The target is a transglycosylase SLT domain-containing protein from Streptosporangiales.

Target sequence: MGTVLPAEAATPQTVAKVATVQKAAKKKVKKKTRKQRNIAIAKKMVAKRGWSKRQQKCLVLLWTKESNWNHKSYNRSSGAGGIPQALPASKMRTAGKDWRTNPKTQIKWGLRYIKGRYGTPCGGWNHWRSSGWY

Starting nanobody, numbered sequentially along the chain: QVKLEESGGGLVQAGGSLRLSCAASGSTRSLGMMGWFRQAPGKEREFVADIFIVNDLSYYADSVKGRFTIYRDNYKNTVYLQMNSLKPEDTAVYYCNAENRRVRYVYWGQGTQVTVSS

Predicted structure:
């Protein structure tokens, strides 16, 4: 009575399962949304400035409310723009000539604004929570 | 509802100095920043300097750093731009601005001409 362990290890079903796992792993490694990429840039820059993980969370909340991290956002009536909603948007040029299209440049400007006005990202978020603007 | 009045422009030789003033009146309590932009003929209006009302922290365009200084006096409703070592490329109409971020509005003055001759 042999253990007829058939070609189950090499069946089409088993091969498909291995391919599916490899495809999923590949997909995880490659897939980030634009929003996720913009947030990742900011996390790096917050850490480089010596701000804590708590300050990082405040920044994510704040700019989610302002622009949903869309670096192409623009308010035609006010002239506010980009991830931080700079007012007017062209102020972001002081952080780089590519300010219209580069999320890193916009984030750099926004962190300067937050430091200057509120000291910290949580200072800005706390003000936003109480007043609806920063 | 906020009125900005610039003064202090004029003609000056290269290497000279000017001080621009911008007086704000009206509903000024909500202003968060004041500053200066400039526009040369045929060019886009460009940022020069701004100052936070809460703590007087200031920022400059690279083209004016070390030559221009923005500051406020004790009355807090007047902003100055001290312009030293002026160059012909500083020739422009200089506009004062003030922002009220609560209502997302930027107030502008009418502009003052600065002309730097060689």
């Amino acid at each position: 009575m042999g253990t007829v362990l058939p070609a189950e290890a090499a069946t089409p079903q088993t091969v498909a399962k291995v391919a599916t796992v490899q495809k999923a792993a590949k997909k995880k490694v490659k897939k980030k949304t634009r929003k996720q990429r913009n947030i990742a840039i900011a996390k790096k820059m917050v850490a480089k400035r010596g701000w804590s993980k708590r300050q990082q969370k405040c920044l994510v909340l704040l700019w989610t409310k302002e622009s949903n991290w869309n670096h192409k956002s623009y308010n035609r009536s006010s002239g506010a723009g980009g991830i931080p909603q700079a007012l007017p948007a062209s102020k972001m040029r002081t952080a780089g000539k590519d300010w219209r299209t580069n999320p890193k440049t916009q984030i750099k400007w926004g962190l300067r604004y937050i430091k200057g006005r509120y000291g910290t990202p949580c200072g800005g978020w706390n003000h936003w929570r109480s007043s609806g603007w920063y | 509802q906020v009125k900005l009045e610039e003064s202090g422009g004029g003609l000056v030789q290269a290497g000279g100095s000017l001080r621009l003033s911008c007086a704000a009146s009206g509903s000024t309590r909500s202003l968060g920043m004041m500053g200066w932009f400039r526009q040369a003929p045929g060019k886009e209006r460009e940022f020069v300097a701004d100052i936070f009302i809460v703590n007087d922290l200031s920022y400059y365009a690279d083209s004016v750093k070390g030559r221009f200084t923005i500051y406020r006096d004790n009355y807090k409703n007047t902003v100055y731009l001290q312009m030293n070592s002026l160059k012909p490329e500083d020739t422009a109409v200089y506009y004062c601005n003030a922002e009220n971020r609560r209502v997302r509005y930027v107030y502008w003055g009418q502009g003052t001409q600065v002309t730097v001759s060689s």

All structures and effects on binding described here are computed predictions, not measurements.

## Mutant 1: R101->Y

The CDR3 mutation R101->Y ranks far worse than the starting design, which remains the lead. The arginine hydrogen-bonds to the target's Q85 backbone and Y113, and lies against Y113, W133 and Y134. With tyrosine, no reliable complex is predicted, suggesting that this aromatic site favors a flexible, positively charged side chain over another ring.

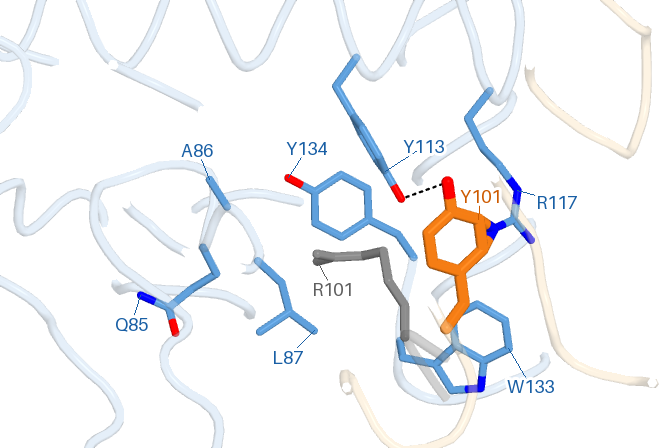
R101->Y near target Q85, Y113, W133 and Y134, with the old side chain gray, the new one orange and target residues blue. Dashes in these pictures mark polar contacts in a single prediction; the text goes by what most predictions agree on, which may be fewer bonds.

## Mutant 2: M33->A/R102->S

M33->A/R102->S ranks far better and becomes the current lead. In CDR1, methionine rests on target Y113, whereas alanine only grazes target K91. In CDR3, serine keeps the arginine's contact with target W133, and neighboring R101 gains one with target L87. Smaller side chains may let the loops settle more closely, though neither mutation can be credited individually.

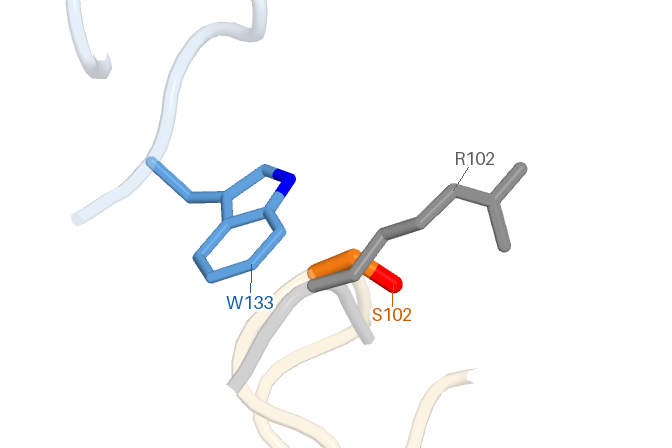
R102->S beside target W133.

## Mutant 3: Y59->M/E99->G

Y59->M/E99->G ranks far worse than the current lead and is dropped. Y59 in CDR2 lies against target R112 and hydrogen-bonds to its backbone, while E99 in CDR3 forms a salt bridge with target K91. The mutant gives up both the hydroxyl and the charge, and its placement becomes uncertain. Either loss could be responsible.

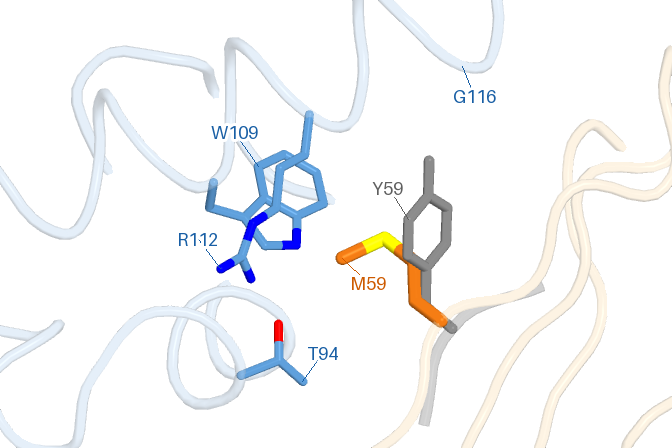
Y59->M near target T94, W109, R112 and G116.

## Mutant 4: V54->D/Y59->L

With V54->D/Y59->L in CDR2, the design ranks far worse, and the lead is unchanged. Aspartate turns valine's contact with target R117 into a salt bridge, but the binder's F52 loses touch with that arginine. Leucine gives up tyrosine's hold on target R112 and merely brushes target W109. The new charge pair apparently cannot offset these losses.

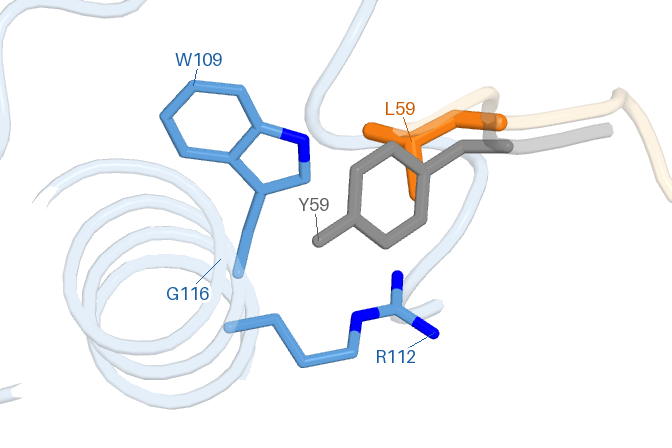
Y59->L near target W109, R112 and G116.

## Mutant 5: V106->Q

V106->Q in CDR3 ranks worse and is set aside. Glutamine keeps valine's contact with target L87, reaches target P88 and hydrogen-bonds to the target's S78 backbone. Meanwhile, the binder's E99 gains a contact with L87 and R101 loses one. That rearrangement may carry a cost, but the contacts do not clearly explain the decline.

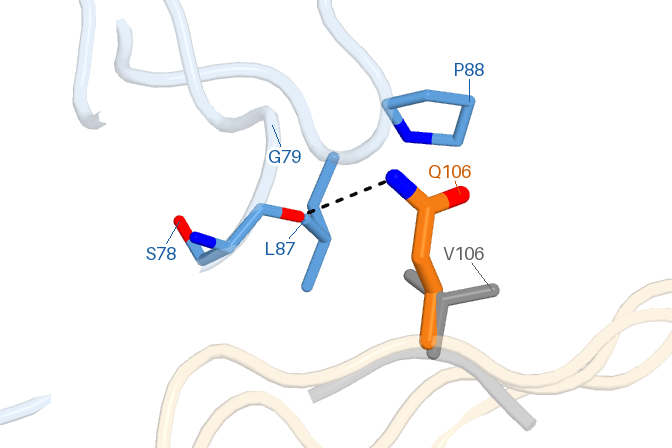
V106->Q among target S78, G79, L87 and P88.

## Mutant 6: Y59->R/R104->Y

The pair Y59->R/R104->Y ranks far worse, leaving mutant 2 in the lead. The model finds no dependable binding arrangement. In CDR2, arginine puts a positive charge where tyrosine meets target R112, which could cause repulsion. In CDR3, tyrosine cannot reproduce the salt bridge from R104 to target E66. The two effects are not separated.

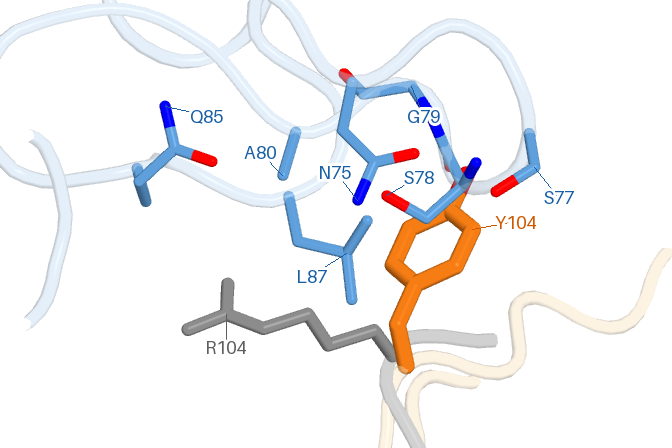
R104->Y, laid onto the earlier design's pose, near target N75, S78, Q85 and L87.

## Mutant 7: S30->G/V106->Q

S30->G/V106->Q ranks better and takes over as the current lead. Glutamine again reaches the target's S78 backbone, L87 and P88, and the L87 contact again passes from binder R101 to E99. The binder's Y59 also gains contact with target T94 and a hydrogen bond to the R112 side chain.

Because V106->Q alone ranks worse, the difference points to S30->G. Neither serine nor glycine at this CDR1 position touches the target consistently, so the effect is probably indirect, perhaps through greater backbone freedom.

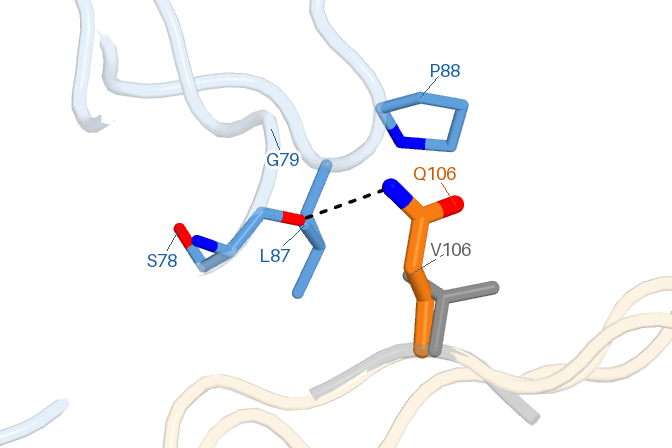
V106->Q beside target S78, G79, L87 and P88.

## Mutant 8: A33->M/Q106->D

A33->M/Q106->D ranks far worse than the current lead and is not kept. Methionine restores bulk in CDR1, where alanine just reaches target K91. In CDR3, aspartate is shorter than glutamine and lacks an amide to donate a hydrogen bond to the target's S78 backbone. Its charge may also suit nonpolar target L87 and P88 poorly. The predicted complex is too uncertain to assign new contacts.

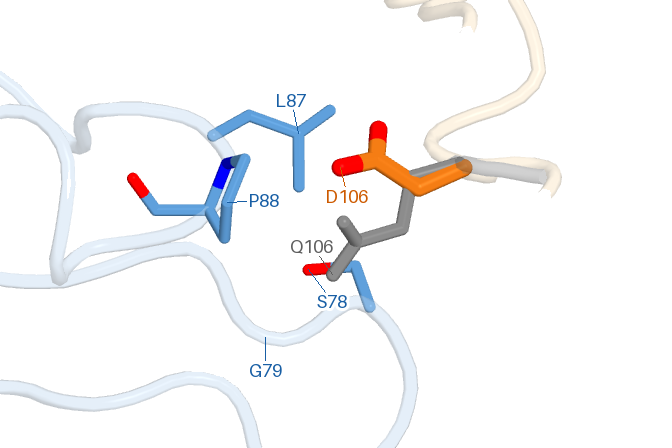
Q106->D, laid onto the earlier design's pose, near target S78, L87 and P88.

## Mutant 9: D50->S/N55->Q

Combining D50->S/N55->Q in CDR2 gives a design that ranks far worse, so the lead stands. Serine removes the charge that pairs with target K91. Glutamine retains an amide, but its extra length may spoil asparagine's hydrogen bond to the target's G116 backbone. Both explanations are tentative, since the binder no longer docks convincingly.

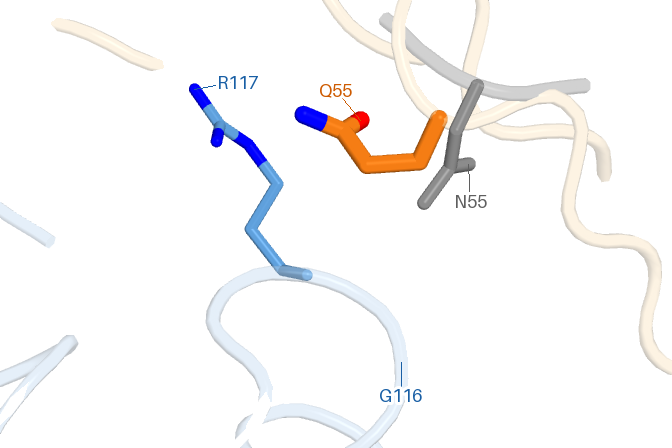
N55->Q, laid onto the earlier design's pose, near target G116 and R117.

## Mutant 10: R101->Y

R101->Y, now made in mutant 7, ranks far worse and is discarded. In the current lead, this CDR3 arginine still bonds to the target's Q85 backbone and Y113 and sits against W133 and Y134. Tyrosine again leaves the complex poorly defined, so the mutations carried forward do not appear to reduce dependence on the arginine.

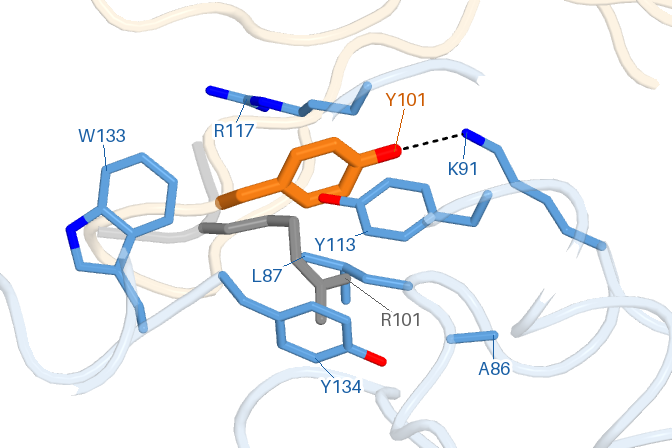
R101->Y near target L87, Y113, W133 and Y134.

## Mutant 11: S102->T/Y105->F

The CDR3 pair S102->T/Y105->F ranks far worse and leaves the lead in place. Threonine preserves serine's contact with target W133. Phenylalanine, like tyrosine, skims target L87, and it also grazes target S78. The binder's R101 trades target Y134 for L87, hinting at a shifted loop, but these modest differences do not explain so large a drop.

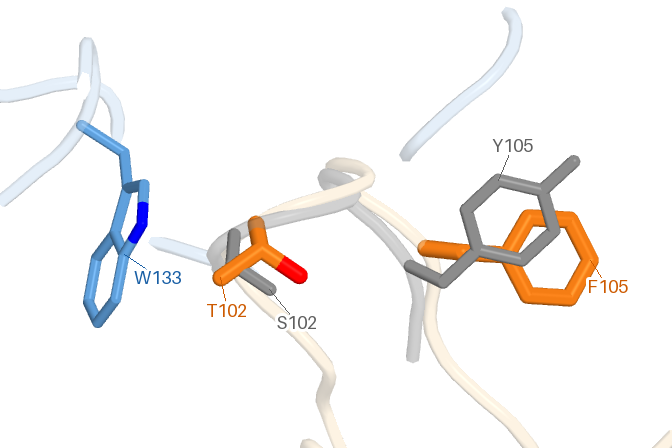
S102->T/Y105->F, shown with target W133.

## Mutant 12: F52->I/R101->Y

F52->I/R101->Y ranks far worse than the current lead and is rejected. Isoleucine removes the CDR2 ring that covers target Y113, G116 and R117, and tyrosine again displaces the CDR3 arginine from its aromatic site. No trustworthy complex emerges. R101->Y does this alone, so the mutant says little about isoleucine.

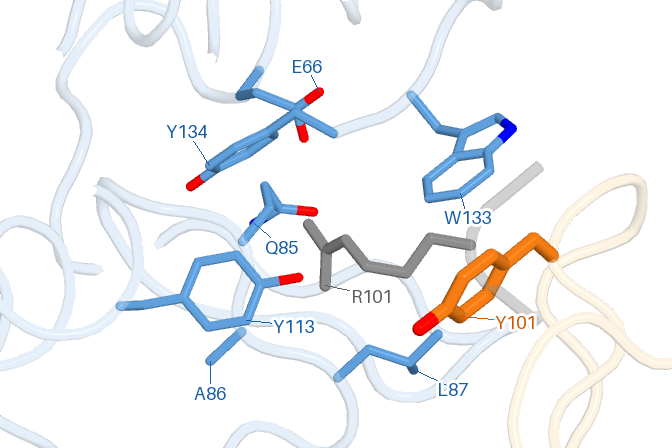
R101->Y near target Q85, Y113, W133 and Y134.

## Mutant 13: Y59->W/Q106->L

With Y59->W/Q106->L, the design ranks far worse, and mutant 7 remains the lead. In CDR2, tryptophan spreads over target W109, R112 and Y113 but loses the T94 contact and the hydrogen bond to R112. In CDR3, leucine keeps target L87 and P88 but cannot bond to the S78 backbone. Although binder R101 gains a bond to the target's Y134 backbone, nonpolar bulk seems a poor substitute for the lost hydrogen bonds.

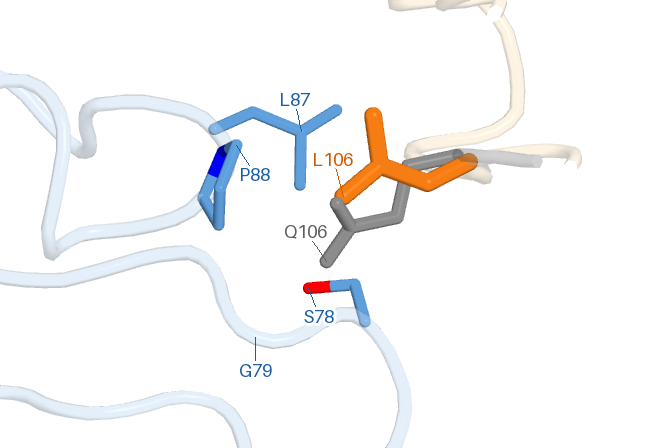
Q106->L among target S78, G79, L87 and P88.

## Mutant 14: F52->D/N97->F

F52->D/N97->F ranks far worse and is not carried forward. Aspartate replaces the CDR2 ring lying across target Y113, G116 and R117 with a small, charged group. At the base of CDR3, phenylalanine adds bulk where asparagine only lightly meets target P88. The binder's position becomes unreliable, possibly through lost packing, crowding or both.

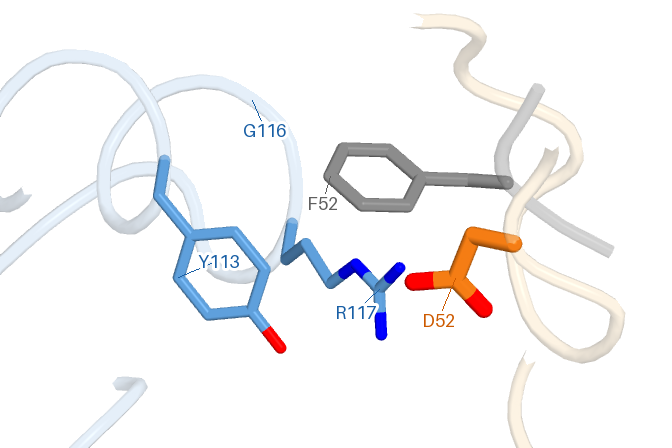
F52->D near target Y113, G116 and R117.

## Mutant 15: G32->N

The CDR1 mutation G32->N ranks better, making this mutant the current lead. Glycine has no consistent contact with the target, whereas asparagine hydrogen-bonds to target Y113 and R117 and rests against W133. Its compact amide appears to fill unused space, linking a target helix to the W133 loop without displacing other contacts.

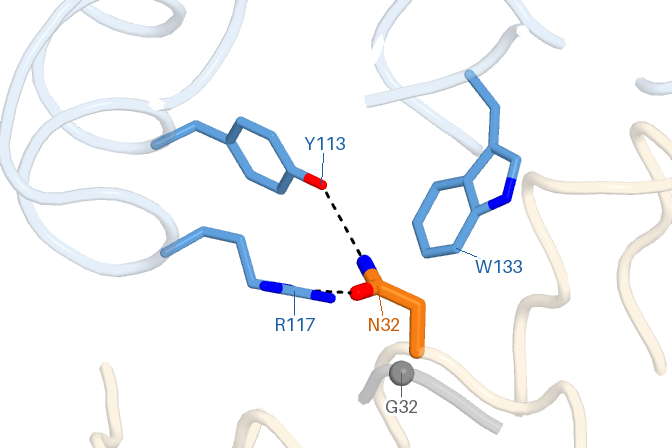
G32->N among target Y113, R117 and W133.

## Mutant 16: Y105->R/Q106->S

In CDR3, Y105->R/Q106->S ranks far worse, and the current lead holds. Arginine stays peripheral, like tyrosine, brushing target S77 and L87. Serine keeps L87 but seems too short to reach target P88 or the S78 backbone. The binder's W108 picks up P88, yet N32 loses its bonds to target Y113 and R117, suggesting that the disturbance spreads across the interface.

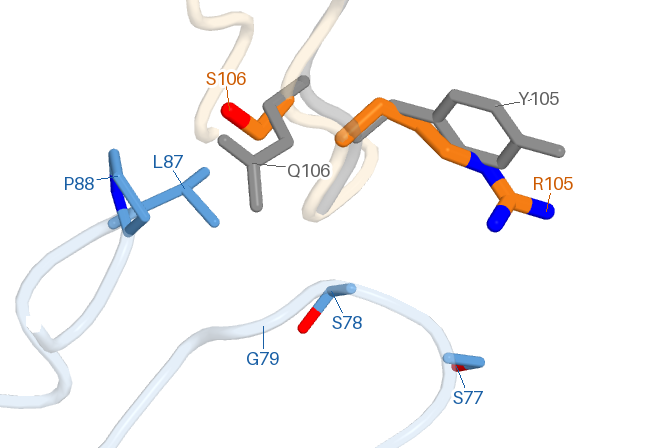
Y105->R/Q106->S near target S77, S78, L87 and P88.

## Mutant 17: D50->F/F52->I

D50->F/F52->I in CDR2 ranks worse than the current lead and is dropped. Phenylalanine at 50 exchanges the salt bridge to target K91 for packing against K91 and Y113. Isoleucine at 52 keeps target Y113 and R117 but misses G116. The binder's N32 also loses its hydrogen bonds, and framework F37 leaves K91. Nonpolar contact seems to compensate only partly.

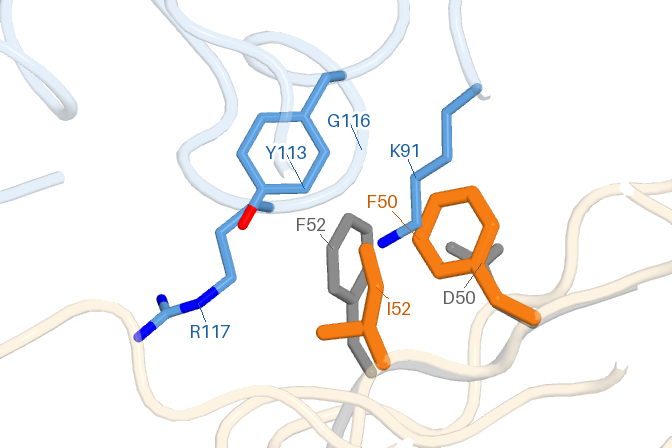
D50->F/F52->I near target K91, Y113, G116 and R117.

## Mutant 18: F52->V/Y105->F

F52->V/Y105->F ranks far worse, so the lead does not change. In CDR2, valine abandons target Y113 and G116 and scarcely reaches R117. In CDR3, phenylalanine keeps tyrosine's faint contact with target L87. The binder again loses the N32 hydrogen bonds and the F37 contact with target K91. Lost coverage at 52 is a plausible cause, but Y105->F also appears in mutant 11 and may contribute.

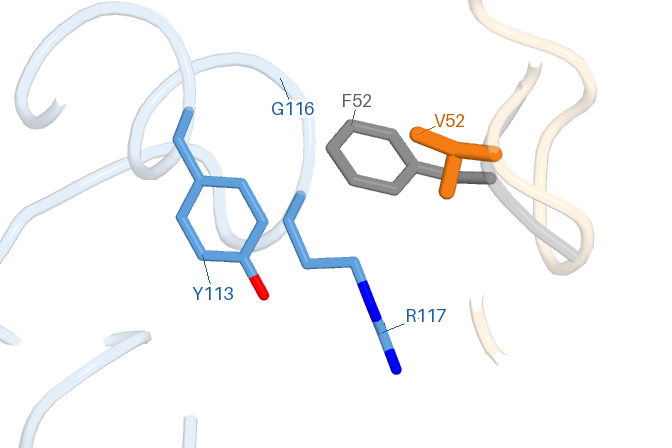
F52->V near target Y113, G116 and R117.

## Final design

Mutant 15 is the best design overall. It carries S30->G/G32->N/M33->A/R102->S/V106->Q, ranks far better than the starting nanobody and has a confidently predicted interface.

Final sequence: QVKLEESGGGLVQAGGSLRLSCAASGSTRGLNAMGWFRQAPGKEREFVADIFIVNDLSYYADSVKGRFTIYRDNYKNTVYLQMNSLKPEDTAVYYCNAENRSVRYQYWGQGTQVTVSS

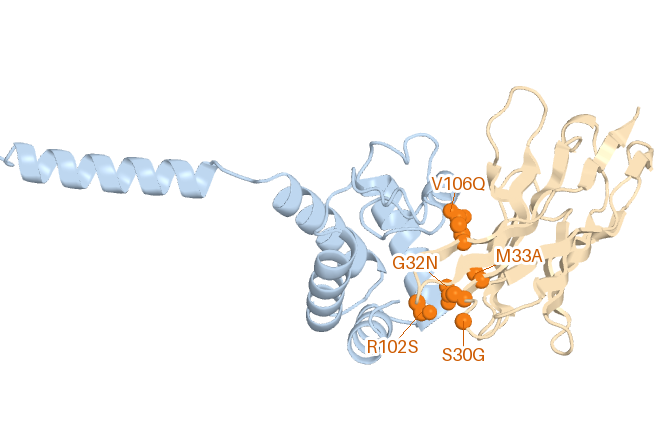
The final complex, with the target pale blue, the binder pale orange and side chains that differ from the start as orange spheres.

## What the predictions favor

At the target's Q85, W133 and Y134, the predictions favor arginine at binder position 101, where tyrosine ranks far worse each time. Nearby, they favor a small polar amide at 32, bonding to target Y113 and R117. Small residues at 33 and 102 help as a pair, and glycine at 30 appears to help indirectly.

Along the target helix spanning R112 to R117, the favored binder offers a phenylalanine ring at 52, an asparagine at 55 for the G116 backbone, and a tyrosine at 59 that both packs and hydrogen-bonds. Target K91 is met by acidic D50 and E99, with framework F37 and F47 alongside, while framework E44 pairs with target R100. Substitutions at 50, 52, 55, 59 and 99 are tested only in combinations, so these preferences are less certain.

Glutamine at binder position 106 suits the target's S78 backbone, L87 and P88, but ranks better only alongside G30. The binder's R104 ends up bonded to the target's G132 backbone instead of E66, so that salt bridge appears dispensable.

The predictions argue against replacing R101 with tyrosine, shrinking F52, removing the acids around target K91, or trading hydrogen bonds for nonpolar bulk. They also show that a new salt bridge or hydrogen bond need not improve a design when neighboring contacts shift or disappear.